A minibinder against a PilZ domain-containing protein

Our starting design is a helical minibinder of 66 residues, which lays its first two helices against a mostly helical surface of a PilZ domain-containing protein from Gammaproteobacteria. Every structure and outcome here comes from computer prediction, not from an experiment.

The target: MSIDQERRDFFRIEDEVTMQLTPQSAPVGNDTSPVDQLDSSLPEEFIILNQLRKLDNDSVQLMRSIQDKHRDIAQYFKTQNDKFELLSRYIANQLKDNFKLHQVNISGSGLKFHDSKDYPVNSNWHLKLLLYPDCYGFYCQTKVIQCEPKDKGFDVTLEFTNINTHDQDELVKHITRLQSQKLRKERLGH

The starting design: MDELEDILRIAAENLSDEDFDEFTDAFYRILRRYRHDDFSESFEDLYDRLLPLLEEFFERVRRRSQ

Predicted structure:
């Protein structure tokens, strides 16, 4: 694998995510309004969850400094953060009517999943994605680059075609965390 | 990507849970810069940044054992 492809793919890792795919440009009587162009916008729940995640990220170094010197105080703040995580999961659960849990193989540049529905190769789809456990939600545009029959359905591969830098950074951060947790479990679970 | 996973695995095997979490965050920040730079950086340049990071954390372990 070339270094350029490694820079774009990073790690590929199995994950369980909540996601929704919507066709890009809904052909409803050719009525293309500004509201239809806002399919890329995040639900208000995603916005709130992203703001909470951003505040947590901004405080990570401060929490480590506190933990090094004042372990009991750091444990108190961890408990408060655990409360916010519970509320975040409740907010994320409000999205379940329109979003489904999927097992995926995800990287910095794309996502692979299995579905009973076929997706035409080169078709474009709006992807709304929610990552766990931090409940970070984002939107991007994707293109189907592969759709192969397998078992009772199809293995579908998406390429992210329009993802902003902040969301891609958060995705790569999430994938790095998953890889590290996998390696830690291998150390501890032996 | 096997080499990057090997660096994480070495850190996971040898660092405390707290040090490994901090290492993972620093590892990510190096990768983030590597991903955002135009393709002027080689894989050797990435190693030149990651190996000193790993050594810094091993120095912490050595100092704590004294």
């Amino acid at each position: 694998m070339s270094i350029d492809q490694e820079r774009r793919d990073f790690f590929r890792i199995e994950d369980e995510v909540t996601m929704q795919l919507t066709p890009q440009s809904a052909p409803v009587g050719n009525d293309t309004s500004p509201v239809d162009q806002l399919d890329s916008s995040l639900p208000e729940e995603f916005i709130i969850l992203n703001q909470l995640r951003k505040l947590d990220n901004d405080s990570v170094q401060l929490m480590r400094s506190i933990q090094d010197k004042h372990r009991d105080i750091a444990q108190y703040f961890k408990t408060q953060n655990d409360k916010f995580e519970l509320l975040s999961r409740y907010i994320a659960n409000q999205l379940k009517d329109n979003f489904k849990l999927h097992q995926v193989n995800i990287s910095g540049s794309g996502l692979k999943f299995h579905d009973s529905k076929d997706y035409p190769v080169n078709s474009n789809w709006h992807l709304k994605l929610l990552l766990y456990p931090d409940c970070y939600g984002f939107y991007c545009q994707t293109k189907v680059i592969q759709c192969e029959p397998k078992d009772k359905g199809f293995d579908v591969t998406l390429e992210f075609t329009n993802i902003n830098t902040h969301d891609q950074d958060e995705l790569v951060k999430h994938i790095t965390r998953l890889q590290s947790q996998k390696l830690r479990k291998e150390r501890l679970g032996h | 990507m096997d080499e990057l996973e090997d660096i994480l695995r070495i850190a996971a095997e040898n660092l405390s849970d707290e040090d490994f979490d901090e290492f993972t965050d620093a590892f990510y920040r190096i990768l983030r810069r590597y991903r955002h730079d135009d393709f002027s950086e080689s894989f050797e340049d990435l190693y030149d940044r990651l190996l000193p990071l790993l050594e810094e954390f091993f120095e912490r372990v050595r100092r704590r054992s004294q």

The binder's Leu4, Leu8, Phe27 and Leu31 gather around the target's Phe10 and Phe11. Its Tyr28 lies on the target's Val172 and Lys173, while its Asp17, Glu18, Asp21 and Asp25 form salt bridges with target arginines. Each round mutates the binder and is compared with the current lead, initially this design.

We begin with alanine 12 to leucine, arginine 29 to glutamate and leucine 31 to valine, which together rank lower. Ala12 sat against the target's Leu183 and Leu31 against its Phe10, while Arg29 had no steady partner. The variant cannot be placed reliably. Crowding at 12 or looser packing at 31 is plausible, but we cannot separate the mutations.

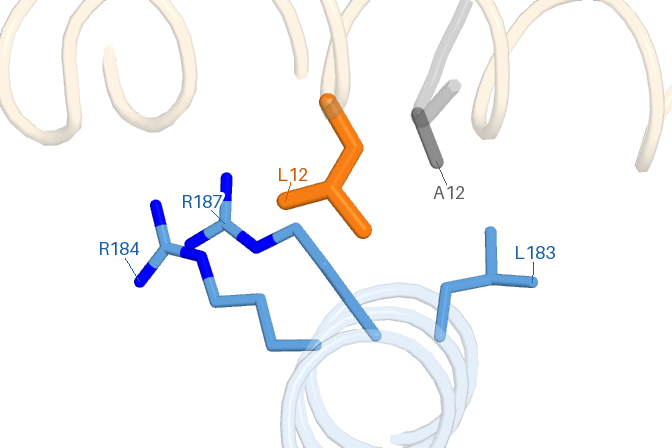
Alanine 12 to leucine near the target's Leu183, Arg184 and Arg187, with the old side chain gray, the new one orange and target residues blue, as in all the close-ups. These views use one predicted model apiece and draw its polar contacts as dashes; the discussion ignores those that don't recur across predictions.

Next, leucine 15 to arginine ranks lower, with no dependable placement. This loop residue hydrogen bonded to the target's Arg187 through its backbone. Arginine has the same backbone, but its positive charge may be unwelcome beside another arginine.

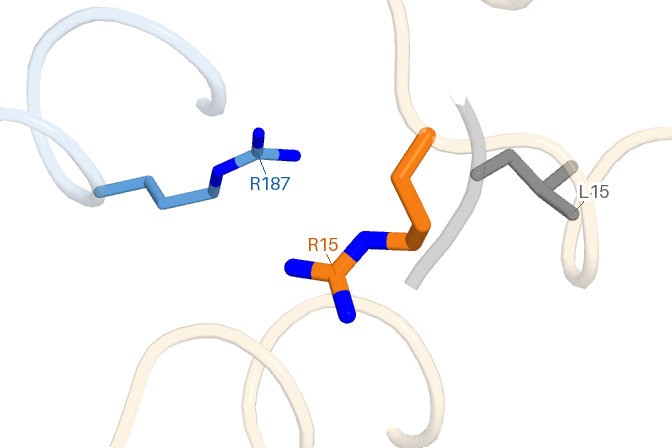
Leucine 15 to arginine beside the target's Arg187.

Changing aspartate 37 to tyrosine gives a lower rank and leaves the binder's position uncertain. Asp37, in the loop after the second helix, made a backbone hydrogen bond to the target's Arg7. A bulky, neutral ring may suit that basic neighborhood less well than a small acid.

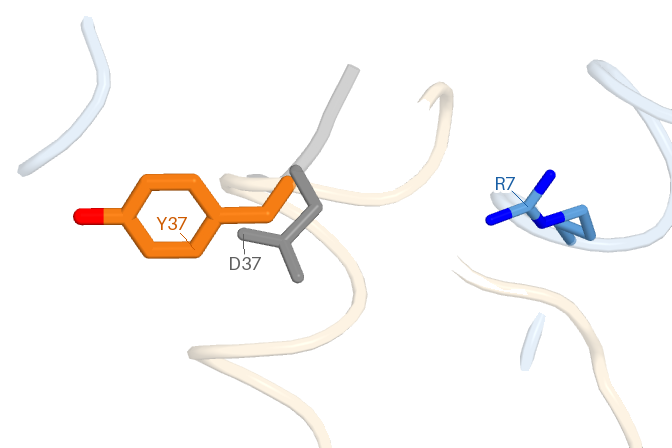
Aspartate 37 to tyrosine beside the target's Arg7.

With alanine 12 to serine, the design ranks lower and has no convincing arrangement on the target. Ala12 touched the target's Leu183, and its backbone bonded to Arg187. Serine is more polar and less inclined to form a helix, so this spot may prefer a small, nonpolar residue.

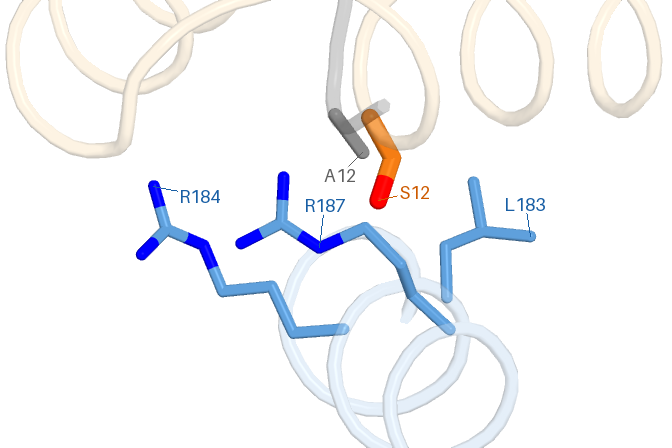
Alanine 12 to serine near the target's Leu183, Arg184 and Arg187.

Round five pairs methionine 1 to serine with glutamate 18 to aspartate, and ranks lower. Met1 rested on the target's Glu6 and Phe10, while Glu18 reached its Gln67 and Arg71. Both replacements are shorter, but without a trustworthy model of the complex we cannot blame either.

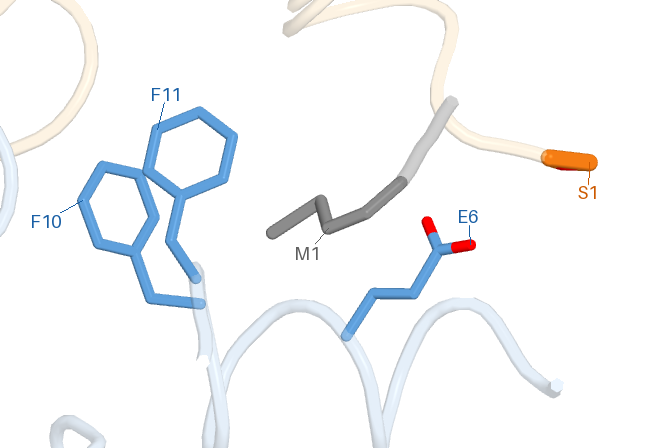
Methionine 1 to serine, overlaid on the earlier design's pose, near the target's Glu6, Phe10 and Phe11.

Methionine 1 to proline, glutamate 18 to aspartate and glutamate 22 to tyrosine fall below the lead. Besides altering the same two sites, this removes an acid that grazed the target's Arg64. No reliable arrangement emerges to show which change matters.

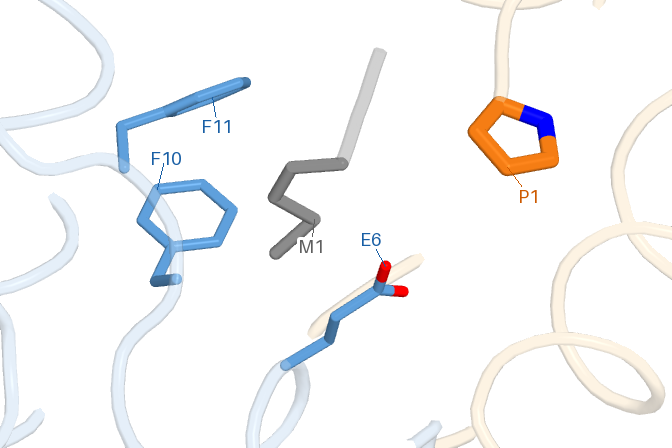
Methionine 1 to proline, overlaid on the earlier design's pose, near the target's Glu6, Phe10 and Phe11.

Aspartate 17 to alanine ranks lower. Asp17, early in the second helix, formed a salt bridge with the target's Arg187, which alanine cannot do. The placement becomes doubtful, suggesting that this charge helps to position the binder.

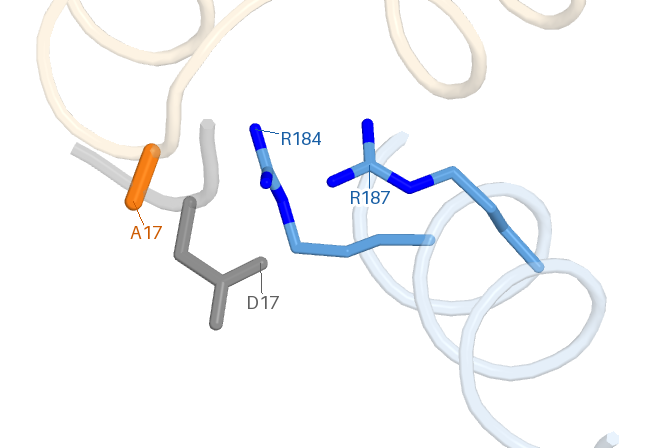
Aspartate 17 to alanine near the target's Arg184 and Arg187.

Arginine 29 to tyrosine ranks about level with the lead. Where the arginine had no lasting contact, the ring leans on the target's Gln61, and the binder sits differently. The new contact brings no net gain, so we keep the starting design.

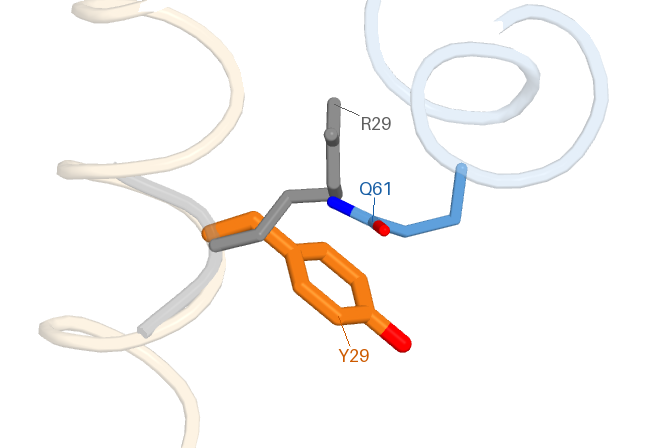
Arginine 29 to tyrosine near the target's Gln61, with the old binder overlaid on the new pose.

Now we combine arginine 32 to tyrosine, glutamate 41 to arginine and phenylalanine 43 to aspartate, and the rank drops. Arg32 had a salt bridge to the target's Asp169, Glu41 brushed its Arg7, and Phe43 lay on its Ile3. The variant finds no clear position, perhaps through the lost bridge, the reversed charge or the missing ring.

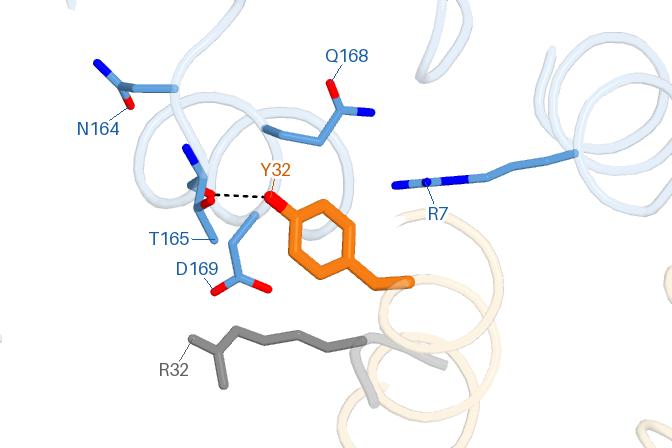
Arginine 32 to tyrosine near the target's Thr165, Gln168 and Asp169.

A lower rank follows glutamate 5 to aspartate, aspartate 25 to glutamate and phenylalanine 39 to leucine. Glu5 hydrogen bonded to the target's Gln179, Asp25 bridged its Arg64 and Arg177, and Phe39 just reached its Arg7. Every charge is preserved, yet the placement is unreliable, so side-chain length or shape may matter.

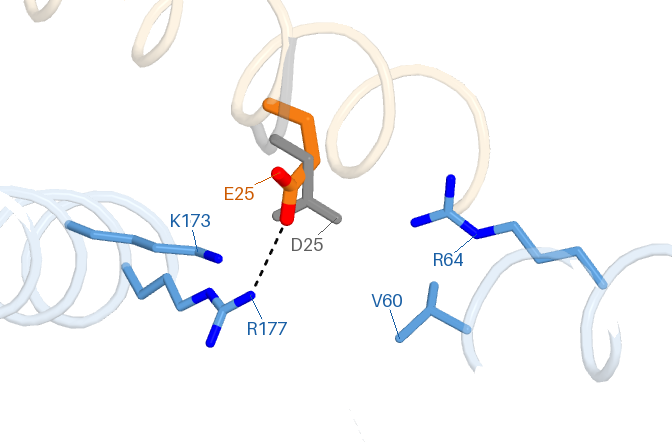
Aspartate 25 to glutamate near the target's Val60, Arg64, Lys173 and Arg177.

Arginine 29 to asparagine ranks far higher and becomes the current lead. Neither side chain has a steady target contact, although elsewhere the binder's Tyr34 now meets the target's Phe10. The contacts do not explain so large a gain. Nor is removing positive charge a sufficient account, since tyrosine did that too.

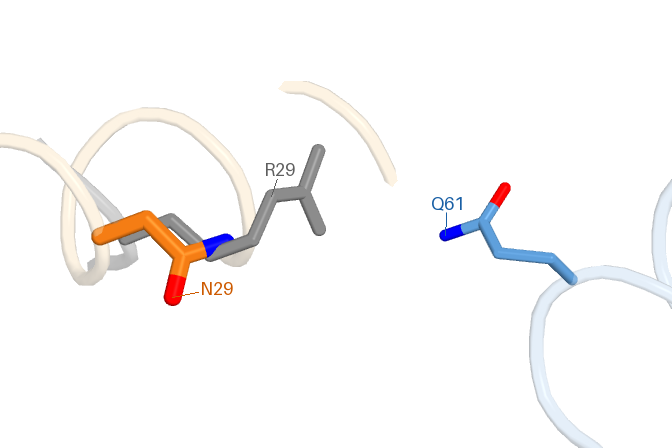
Arginine 29 to asparagine, shown with the target's Gln61.

On that background, methionine 1 to serine with phenylalanine 20 to leucine ranks higher, and we carry both forward. Met1 had been lying on the target's Arg7 and Phe10, whereas Ser1 makes a backbone-to-backbone hydrogen bond with Phe10. Leu20 keeps the contact with the target's Arg184 but leaves Ser180. The binder's Thr24 gains the target's Thr176, and its Leu8 loses Leu183. Smaller side chains may let the helices settle differently, but Ser1 also appeared in a lower-ranked pair, so the credit belongs to this combination.

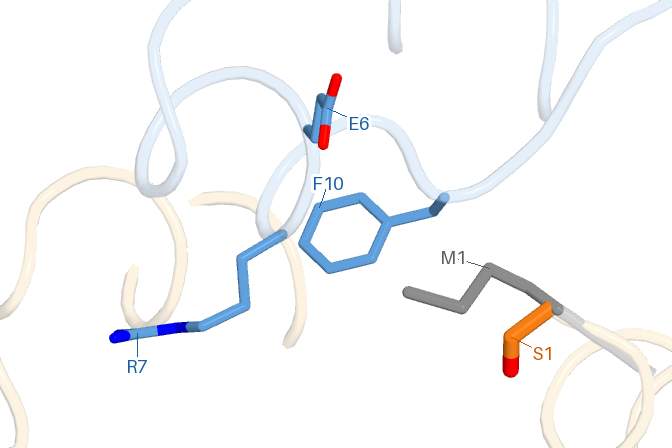
Methionine 1 to serine near the target's Glu6, Arg7 and Phe10.

Leucine 4 to isoleucine plus tyrosine 34 to lysine ranks lower. Leu4 covered the target's Phe10 and Phe11, but Ile4 reaches only Phe10, and Lys34 gives up the tyrosine's contact with that ring. The binder's Ser1 and Leu31 lose Phe10 as well. Its Glu5 and Leu8 find other contacts, but these apparently cannot offset thinner packing around the phenylalanines.

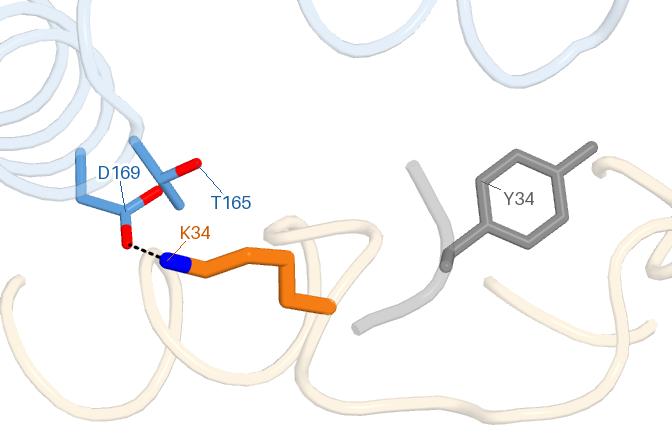
Tyrosine 34 to lysine, shown with the target's Thr165 and Asp169, with the old binder overlaid on the new pose.

Glutamate 18 to aspartate, aspartate 38 to glutamate and phenylalanine 43 to tyrosine together rank higher and give us a new lead. In the preceding lead, none of these positions held a steady contact. Now Asp18 forms a salt bridge with the target's Arg71 and Tyr43 lies against its Arg7, while Glu38 stays free and the binder's His36 loses the target's Thr165. An acid and an aromatic ring are both natural partners for arginine, but neither is tested alone, and Asp18 was also in two lower-ranked combinations.

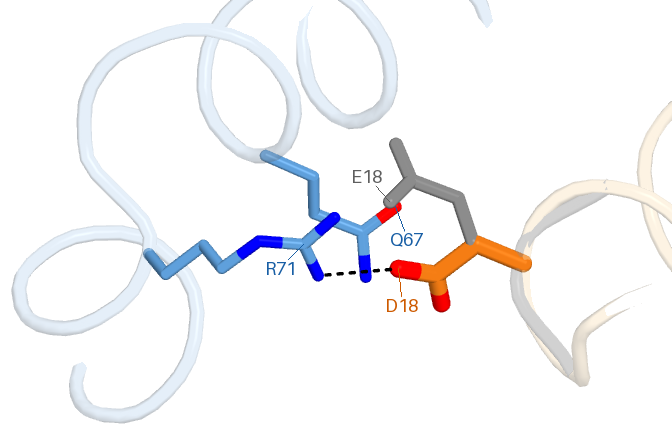
Glutamate 18 to aspartate near the target's Gln67 and Arg71, with the old binder overlaid on the new pose.

The rank hardly moves with glutamate 5 to isoleucine and serine 16 to aspartate, so the lead stays. Ile5 keeps the contact with the target's Leu183 and adds Phe11, while Asp16 lacks the backbone hydrogen bond that Ser16 made to Arg184. The gain and loss may cancel.

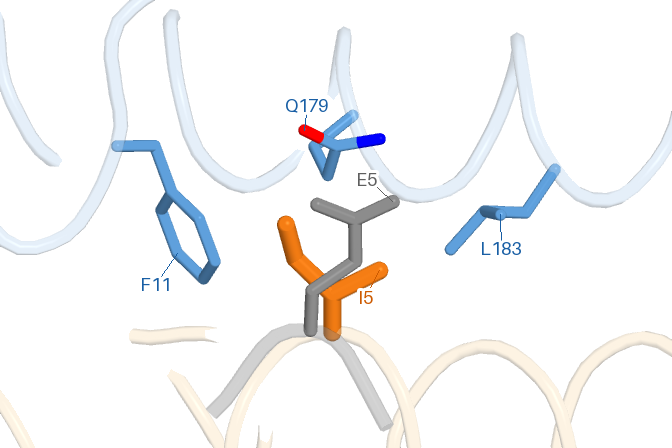
Glutamate 5 to isoleucine near the target's Phe11, Gln179 and Leu183.

Serine 1 to aspartate ranks about the same and is not kept. The backbone bond to the target's Phe10 disappears with nothing in its place, suggesting that it is dispensable.

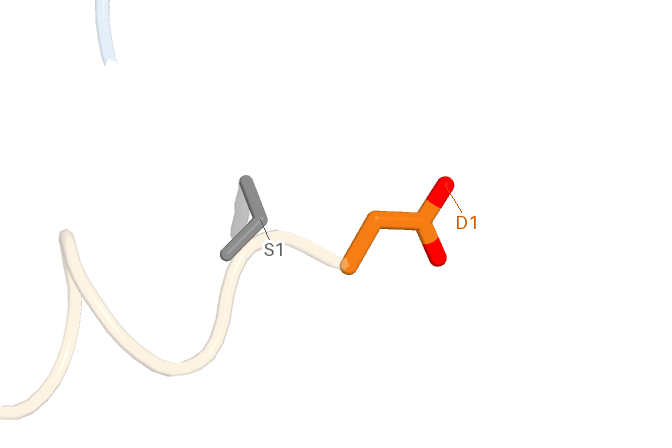
Serine 1 to aspartate, with the old binder overlaid on the new pose and no target residue close enough to draw.

Aspartate 18 to threonine, leucine 31 to isoleucine and tyrosine 43 to glutamate leave the rank essentially unchanged. Thr18 gives up the bridge to the target's Arg71 and only grazes Gln67, Glu43 leaves Arg7, and Ile31 still meets Phe10. The binder's Asp37 also loses its bridge to the target's Arg8. These outlying arginine contacts therefore seem optional, and the lead stands.

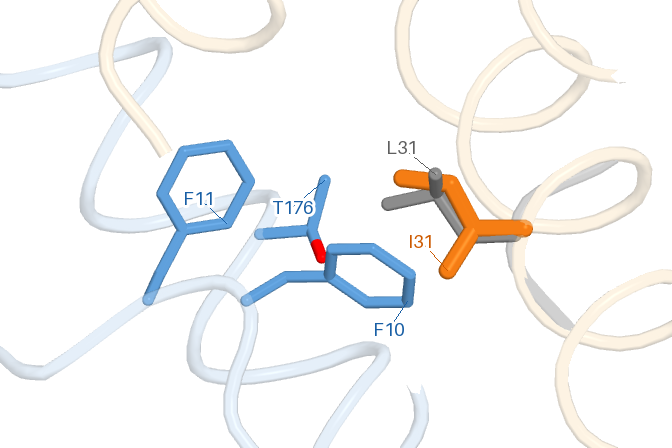
Leucine 31 to isoleucine near the target's Phe10, Phe11 and Thr176.

The best design overall comes from round fourteen. It carries Ser1, Asp18, Leu20, Asn29, Glu38 and Tyr43, ranks far higher than the start, and has a confidently predicted interface.

Its sequence: SDELEDILRIAAENLSDDDLDEFTDAFYNILRRYRHDEFSESYEDLYDRLLPLLEEFFERVRRRSQ

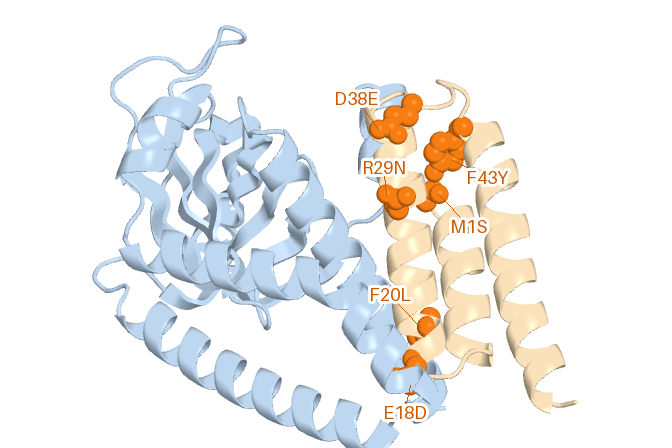
The final complex, with the target pale blue, the binder pale orange and the side chains that differ from the start as orange spheres.

So what does this target want? The predictions favor nonpolar or aromatic side chains at binder positions 4, 8, 27, 31 and 34, covering the target's Phe10 and Phe11, and a small alanine at 12 against its Leu183. In the best model, the binder's Thr24 and Tyr28 lie along the target helix bearing Thr176, while its Arg35 and His36 engage the target's Asp169. Acids meet the target's arginines, with the binder's Asp17 now paired with Arg184 and its Asp25 with Arg64 and Arg177. Asparagine is the preferred residue of those tried at 29, although it makes no steady contact.

The predictions tolerate some variety at binder positions 1, 5, 18 and 43. They argue against serine at 12, arginine at 15, alanine at 17 and tyrosine at 37, each tested only in the starting design, and against changes that thin the packing around the target's two phenylalanines.